# Mutating a nanobody against a bacterial GxxExxY protein

The target is a bacterial GxxExxY protein. Its site combines one face of a helix near the N-terminus with a loop and strand near the C-terminus.

Target sequence: MSTGSLIHSEISKAIIGSAMTVLNTLKPGLSEKAYENALVIELRKRGHQVNQQKRHDVFYDGILIDTLIPDMIVDELVIADPKVKDDFTPTDQAQVIGYLAISGLKLALLLNFKHADLQWKRVVR

Starting nanobody: QVQLQESGGGLVQAGGSLRLSCTYSGQIDSIRTVGWFRQAPGKERETVATILLEYGIPQYADAVKGRFTISRDNAKDTVYLEMNSLKPEDTAVYYCASRSKKSKDGIFSNWGQGTQVTVSS

The two are predicted to dock like this:
């Protein structure tokens, strides 16, 4: 099984590896924001650019109708969206699909820190 | 169901090297992580190293860090443990095990039969 054919595979590897380190260090049981902050720190330590909580305005006929704020964008290419919940839901996927559409990016990673084993899901536009 | 088979164990002098192989078969698409574990007589089984198959991300126990390397060859459905600078305390039965993509508890659910590694002083 090769990840070389997946879009942004090296960035994905860095995000997942960093998230595994964060979860192994902190263990389950913290808030979603705690894992988000720790993941930003870990990614930056590894030399990645991270834009945390960057605002993206949504317009319809030139009128501002919403603002979407992804948790983080890694290397200007991949959205990383930390969660603390039992399972990923269709709502989680819909949210990040919205982020991808507005940002123009092609890949988001949902990352679940709820359990002892890190769970993730690639969402591709 | 997943089946795992270890090979490559044996007797080696302290400071020597061995390479263990773990070939897996069956429902291999269900596997997220393969790990090497060891159990010395009278001791609890302990984690040696794990590797995430999709991305090749390894993790190591402190006792083996810098001396052992885990790797995978997804084309051959095989995970390797390259053991260098072996010490008598590395003597144990080494087991290969897998953990499912659906696992939440971190528990490895499929196990091989083990291969003996003996390091003489």
């Amino acid at each position: 099984m090769s990840t070389g054919s997946l879009i942004h595979s090296e960035i994905s590897k860095a995000i997942i590896g960093s998230a595994m380190t964060v979860l192994n260090t902190l263990k389950p049981g913290l808030s979603e924001k705690a894992y988000e902050n720790a993941l930003v720190i870990e990614l930056r330590k590894r030399g990645h650019q991270v834009n945390q909580q960057k605002r993206h305005d949504v317009f319809y006929d030139g009128i501002l109708i919403d603002t979407l704020i992804p948790d983080m964008i890694v290397d200007e290419l991949v959205i990383a969206d930390p969660k603390v919940k039992d399972d990923f839901t269709p709502t989680d996927q819909a949210q990040v699909i919205g982020y991808l559409a507005i940002s123009g990016l092609k890949l988001a990673l949902l990352l679940n820190f709820k359990h002892a084993d890190l769970q993730w899901k690639r969402v591709v536009r | 169901q997943v089946q795992l088979q270890e090979s490559g164990g044996g007797l080696v002098q302290a400071g020597g090297s061995l390479r263990l192989s773990c070939t897996y078969s069956g429902q291999i698409d269900s596997i997220r992580t393969v790990g090497w574990f060891r159990q010395a007589p009278g001791k609890e089984r302990e984690t040696v190293a794990t590797i995430l198959l999709e991305y090749g991300i390894p993790q190591y126990a402190d006792a083996v860090k810098g001396r052992f390397t885990i790797s995978r060859d997804n084309a051959k459905d095989t995970v390797y443990l390259e053991m260098n600078s072996l010490k008598p305390e590395d003597t144990a039965v080494y087991y290969c095990a897998s953990r499912s993509k659906k696992s939440k508890d971190g528990i490895f659910s499929n196990w091989g039969q083990g291969t003996q590694v003996t390091v003489s002083s």

All structures and binding outcomes here are computed, and none comes from an assay. Numbering is sequential along each chain and follows no antibody scheme.

At the start, the binder's CDR2 lies against the target helix, from S12 to M20, and against W120 and R122 on the target strand. Binder R32 in CDR1 also meets that strand, while CDR3 runs along target H115 to Q119 and reaches target D87. This nanobody is our first working design.

## Round 1: K104L

K104L, in CDR3, leaves predicted binding about level with the working design. The lysine forms a salt bridge with target D87, rests on H115 and makes backbone hydrogen bonds with A116 and D117. Leucine gives up the bridge, keeps the rest and adds packing against target D117 and Q119. The bridge seems replaceable, but with nothing gained overall, K104 stays.

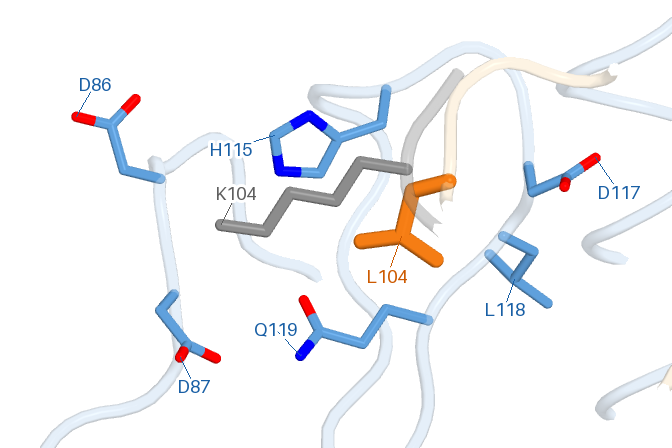
K104L near target D87, H115, D117 and Q119, with the old side chain gray, the new one orange and target residues blue. Only one of the repeated predictions is pictured each time, with dashes for its possible hydrogen bonds; the text counts only contacts that most of the models share.

## Round 2: Y55E

Y55E, in CDR2, is predicted to impair binding. Tyrosine lies across target S12, K13, I16 and W120, with hydrogen bonds to K13 and R122. Glutamate retains only the W120 contact. Despite the basic residues nearby, a negative charge apparently cannot substitute for the ring's broad surface.

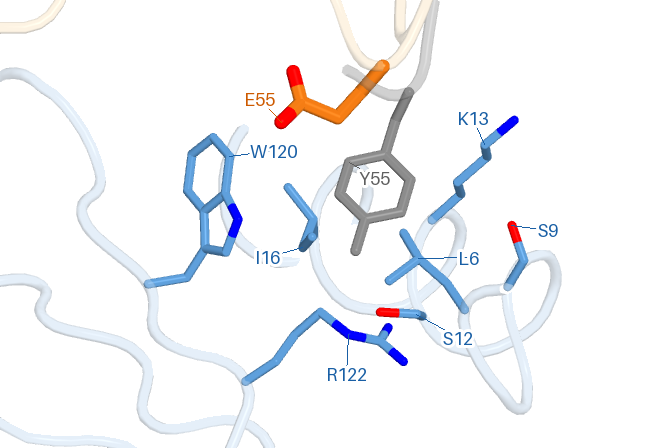
Y55E among target S12, K13, I16, W120 and R122.

## Round 3: Y55P

After Y55P, the modelled binder holds on far more loosely than the working design. Of the tyrosine's partners, only target K13 remains. Proline is probably too short to span helix and strand, and it may also constrain the CDR2 backbone.

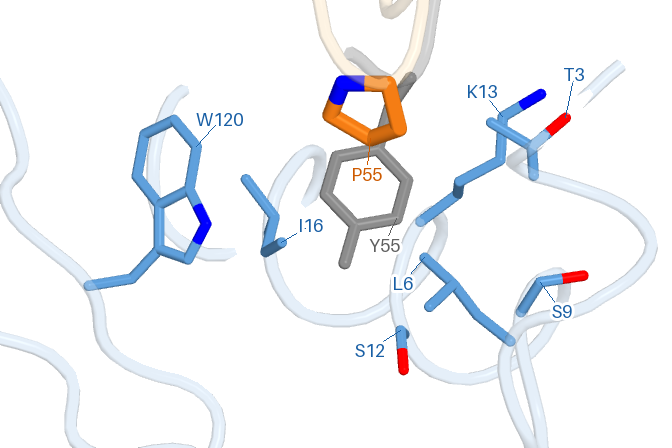
Y55P beside target S12, K13, I16 and W120.

## Round 4: E54Y

For E54Y in CDR2, the computed verdict is strongly unfavorable. The glutamate only grazes target T3, L6 and W120, yet the mutant cannot be placed reliably on the target. Such light contacts do not explain so large a loss.

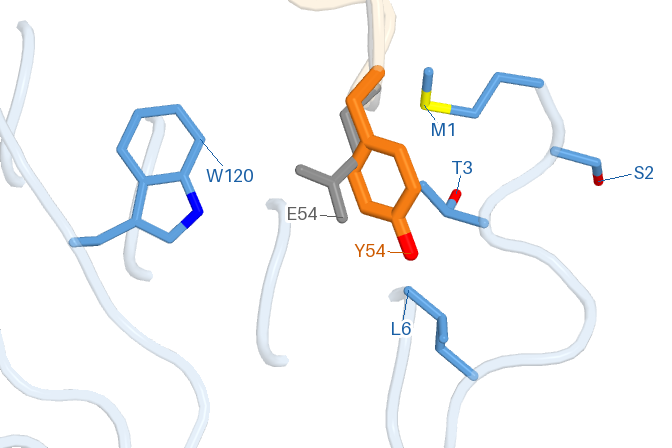
E54Y overlaid on the earlier design's pose, near target T3, L6 and W120.

## Round 5: L52W

Against the working design, L52W is predicted to bind much worse. This CDR2 leucine sits against target W120, and with tryptophan no dependable binding arrangement emerges. The indole may be too large for the space beside the target's own tryptophan.

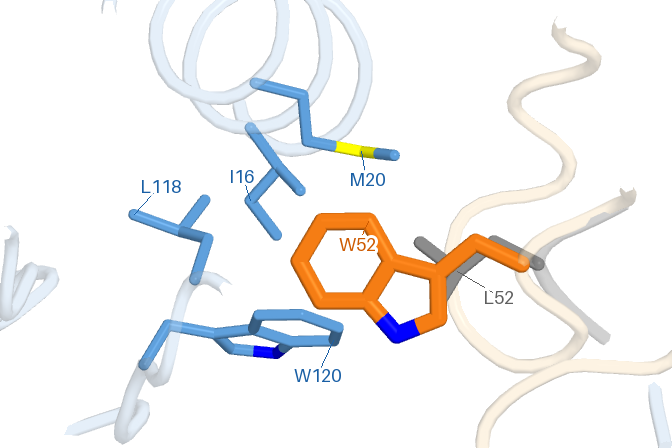
L52W superimposed on the earlier design's pose, with target I16, M20, L118 and W120.

## Round 6: E54M

E54M is a large predicted step back from the working design, again with no trustworthy pose. Methionine and tyrosine differ in shape, but both remove a charge and add hydrophobic surface. Glutamate's charge or polarity may therefore matter more than its faint contacts suggest.

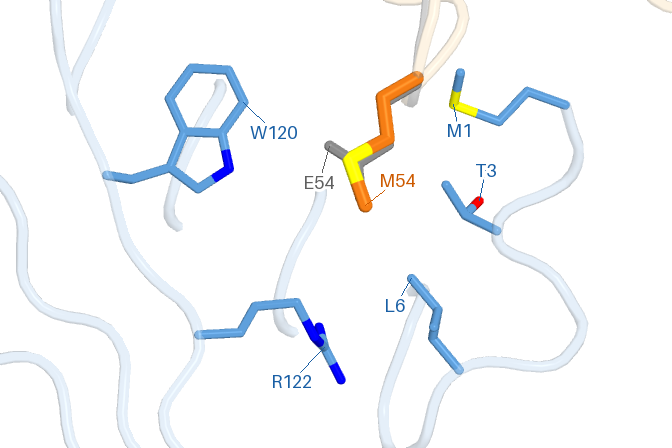
E54M laid onto the earlier design's pose, near target T3, L6, W120 and R122.

## Round 7: K104H

K104H is expected to weaken binding. Histidine touches target H115 and Q119, but loses both the D87 salt bridge and the backbone bonds to A116 and D117. Leucine keeps those backbone bonds and is tolerated, which suggests they are the more important loss.

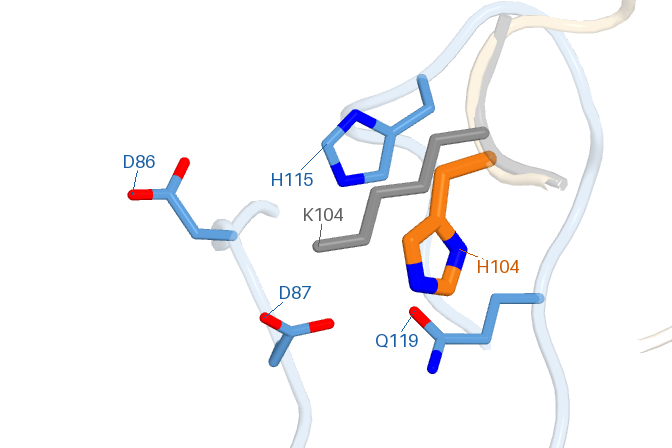
K104H beside target D86, D87, H115 and Q119.

## Round 8: K104E

With K104E, the predicted grip is far looser than the working design's. All the lysine's contacts go, and glutamate finds no lasting partner. Repulsion from target D86, D87 and D117 plausibly pushes this part of CDR3 away.

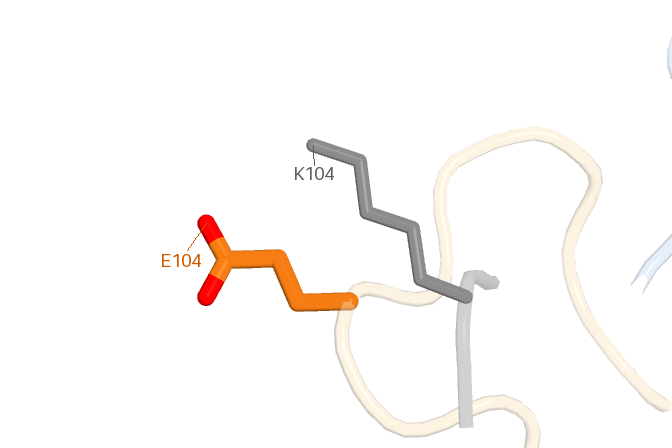
K104E with the old binder laid onto the new pose and no target residue close enough to draw.

## Round 9: G106F

The prediction for G106F, in CDR3, is strongly unfavorable. Glycine merely brushes target D117, and the phenylalanine mutant has no well-defined placement. The loop may need glycine's small size or backbone freedom here.

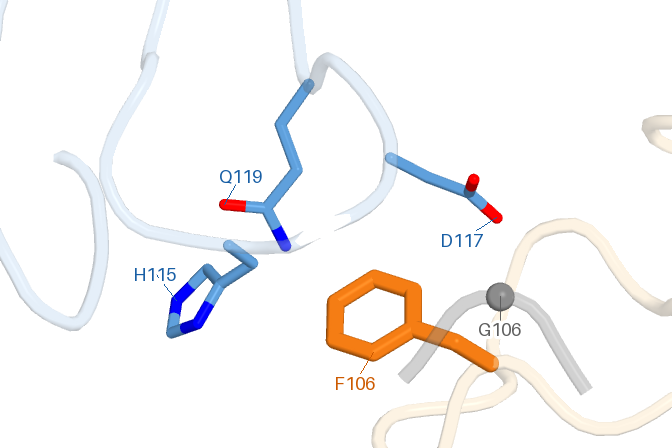
G106F near target H115, D117 and Q119.

## Round 10: I57T

Compared with the working design, I57T is computed to bind far worse. This CDR2 isoleucine covers K13, I16, G17 and M20 on the target helix, whereas threonine leaves the pose uncertain. A smaller, more polar side chain is probably a poor match for that largely nonpolar patch.

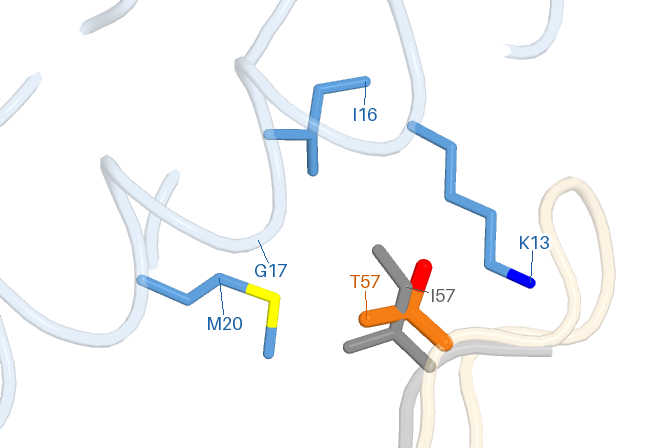
I57T with target K13, I16, G17 and M20.

## Round 11: Q59S

Q59S, in CDR2, is a predicted regression from the working design. Glutamine leans on target M20, while serine makes no persistent contact, presumably for lack of reach. The backbone bond between binder K104 and target D117 also disappears.

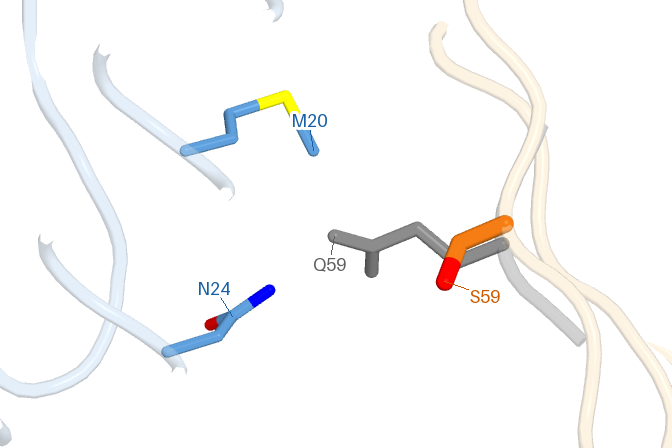
Q59S near target M20 and N24.

## Round 12: Y55W

Y55W is predicted to improve binding and enters the working design. Tryptophan gives up the tyrosine's hydrogen bonds and its contact with target W120, but keeps S12, K13 and I16 and packs against T3, L6, S9 and R122. Wider coverage probably explains the gain, perhaps helped by a new hydrogen bond from binder Q59 to target T21.

Binder R32 and S103 lose their hydrogen bonds to target Q119. That also happens in neutral and unfavorable rounds, so it says little about the outcome.

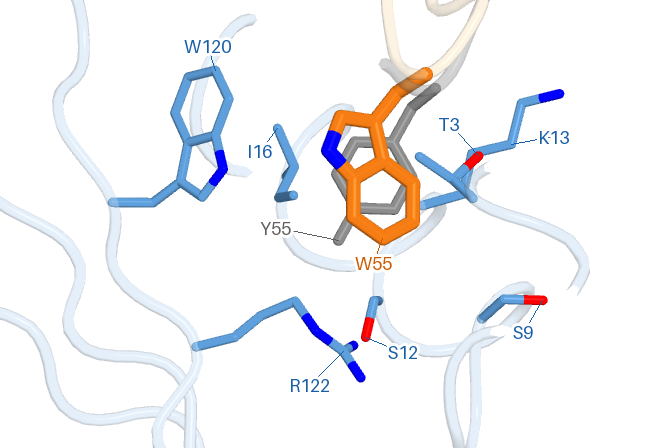
Y55W among target T3, S9, S12, K13, I16, W120 and R122.

## Round 13: W55T

After W55T, the binder is expected to hold far less tightly than the new working design. The broad contact from target T3 to I16 gives way to an unreliable pose. Threonine presumably covers too little of the surface under the indole.

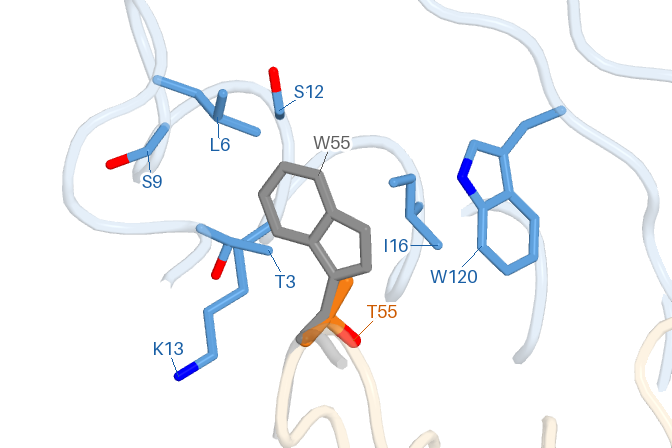
W55T overlaid on the earlier design's pose, with target T3, L6, S9, S12, K13 and I16.

## Round 14: R99K

For R99K in CDR3, the computed verdict is favorable, and it is carried forward with Y55W. Lysine, like arginine, packs against target D117 and forms a salt bridge with it. The difference lies nearby, where binder S103 gains a hydrogen bond to target D117 and recovers its backbone bond to Q119. The smaller cation may let the loop settle better, even though binder D105 now sits close to the like charge of target D117.

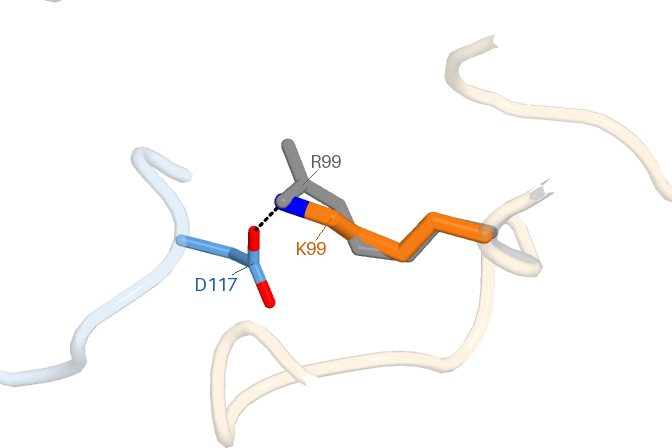
R99K beside target D117.

## Round 15: I57W

Relative to the working design, I57W is predicted to bind worse. Tryptophan keeps target K13 and G17 but trades I16 for M20. Binder L52 also loses target W120, and binder W55 loses target L6 and S9, so the extra bulk appears to displace its CDR2 neighbors.

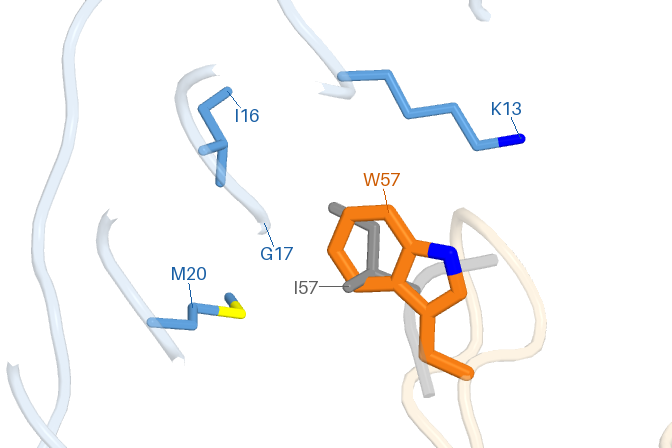
I57W against target K13, I16, G17 and M20.

## Round 16: R32V

R32V, in CDR1, falls behind the working design in predicted binding. By now the arginine forms a salt bridge with target D117, bonds to the L118 backbone and lies against W120. Valine only skims W120, and several hydrogen bonds elsewhere are lost. Both length and charge probably count here.

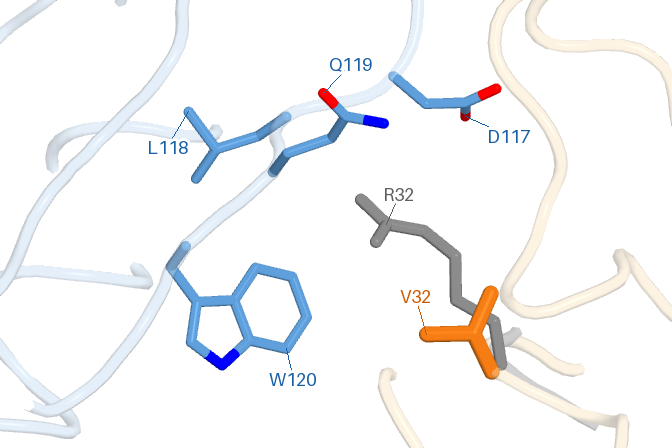
R32V near target D117, L118, Q119 and W120.

## Round 17: G106L

G106L is computed to impair binding. In the working design, glycine makes a backbone hydrogen bond to target D117, which leucine replaces with packing against A116 and D117. Binder S103 loses both its hydrogen bonds, and binder K104 gains other contacts but loses its backbone bond to target A116. As with phenylalanine, bulk here seems to disturb the loop.

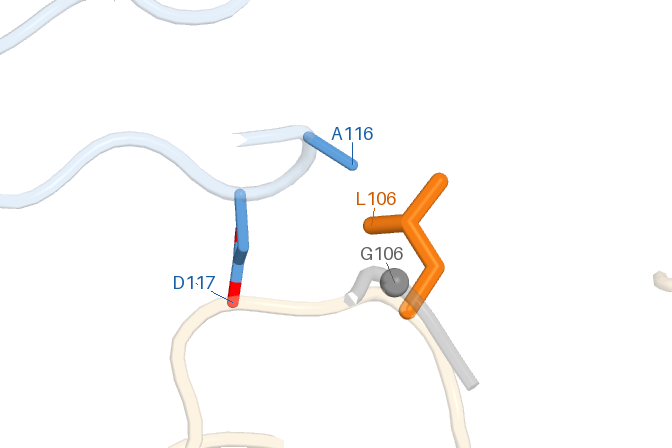
G106L beside target A116 and D117.

## Round 18: W55R

With W55R, the modelled hold is far weaker than the working design's, and no convincing pose remains. Arginine is long but lacks the indole's broad nonpolar face, and it would bring a positive charge near target K13 and R122. Either could contribute.

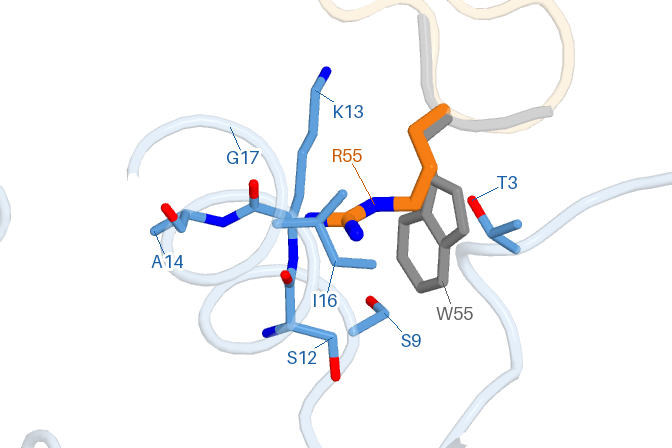
W55R laid onto the earlier design's pose, near target S9, S12, K13 and I16.

## The design with Y55W and R99K

The best design overall carries Y55W and R99K. It is predicted to bind better than the starting nanobody, with a confidently modelled interface.

Final sequence: QVQLQESGGGLVQAGGSLRLSCTYSGQIDSIRTVGWFRQAPGKERETVATILLEWGIPQYADAVKGRFTISRDNAKDTVYLEMNSLKPEDTAVYYCASKSKKSKDGIFSNWGQGTQVTVSS

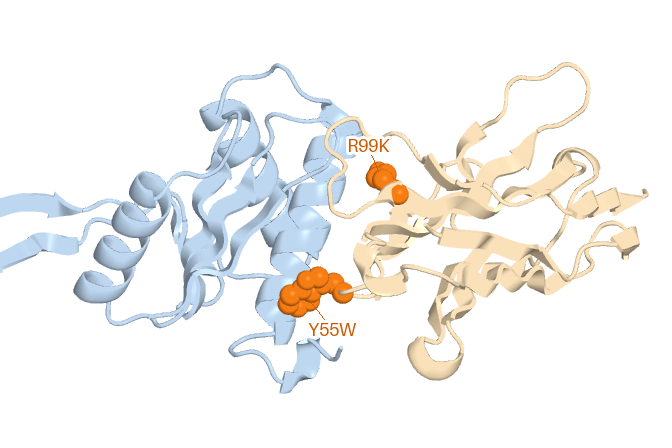
The whole final complex, with the target pale blue, the binder pale orange and the Y55W and R99K side chains as orange spheres.

## What this target wants from a binder

On the helix side, the predictions favor well-fitted packing from CDR2. Binder position 55 wants a large aromatic, with tryptophan ahead of tyrosine, while the small or charged replacements tried all fare worse. Its neighbors L52 and I57 suit medium aliphatic side chains, so avoid tryptophan at either and threonine at 57. Keep Q59 for its reach to target M20, T21 and N24. Keep E54 too, although its final contacts with target M1 and T3 do not clearly explain its sensitivity.

Around target D117, the predictions favor positive charge and backbone hydrogen bonds. Binder R32 and K99 supply the salt bridges, with lysine preferred to arginine at 99, and S103, K104 and G106 bond along the target's loop and strand. Binder position 104 accepts lysine or leucine, both of which preserve the backbone pairing. Avoid histidine and especially glutamate there, and keep bulky side chains off position 106.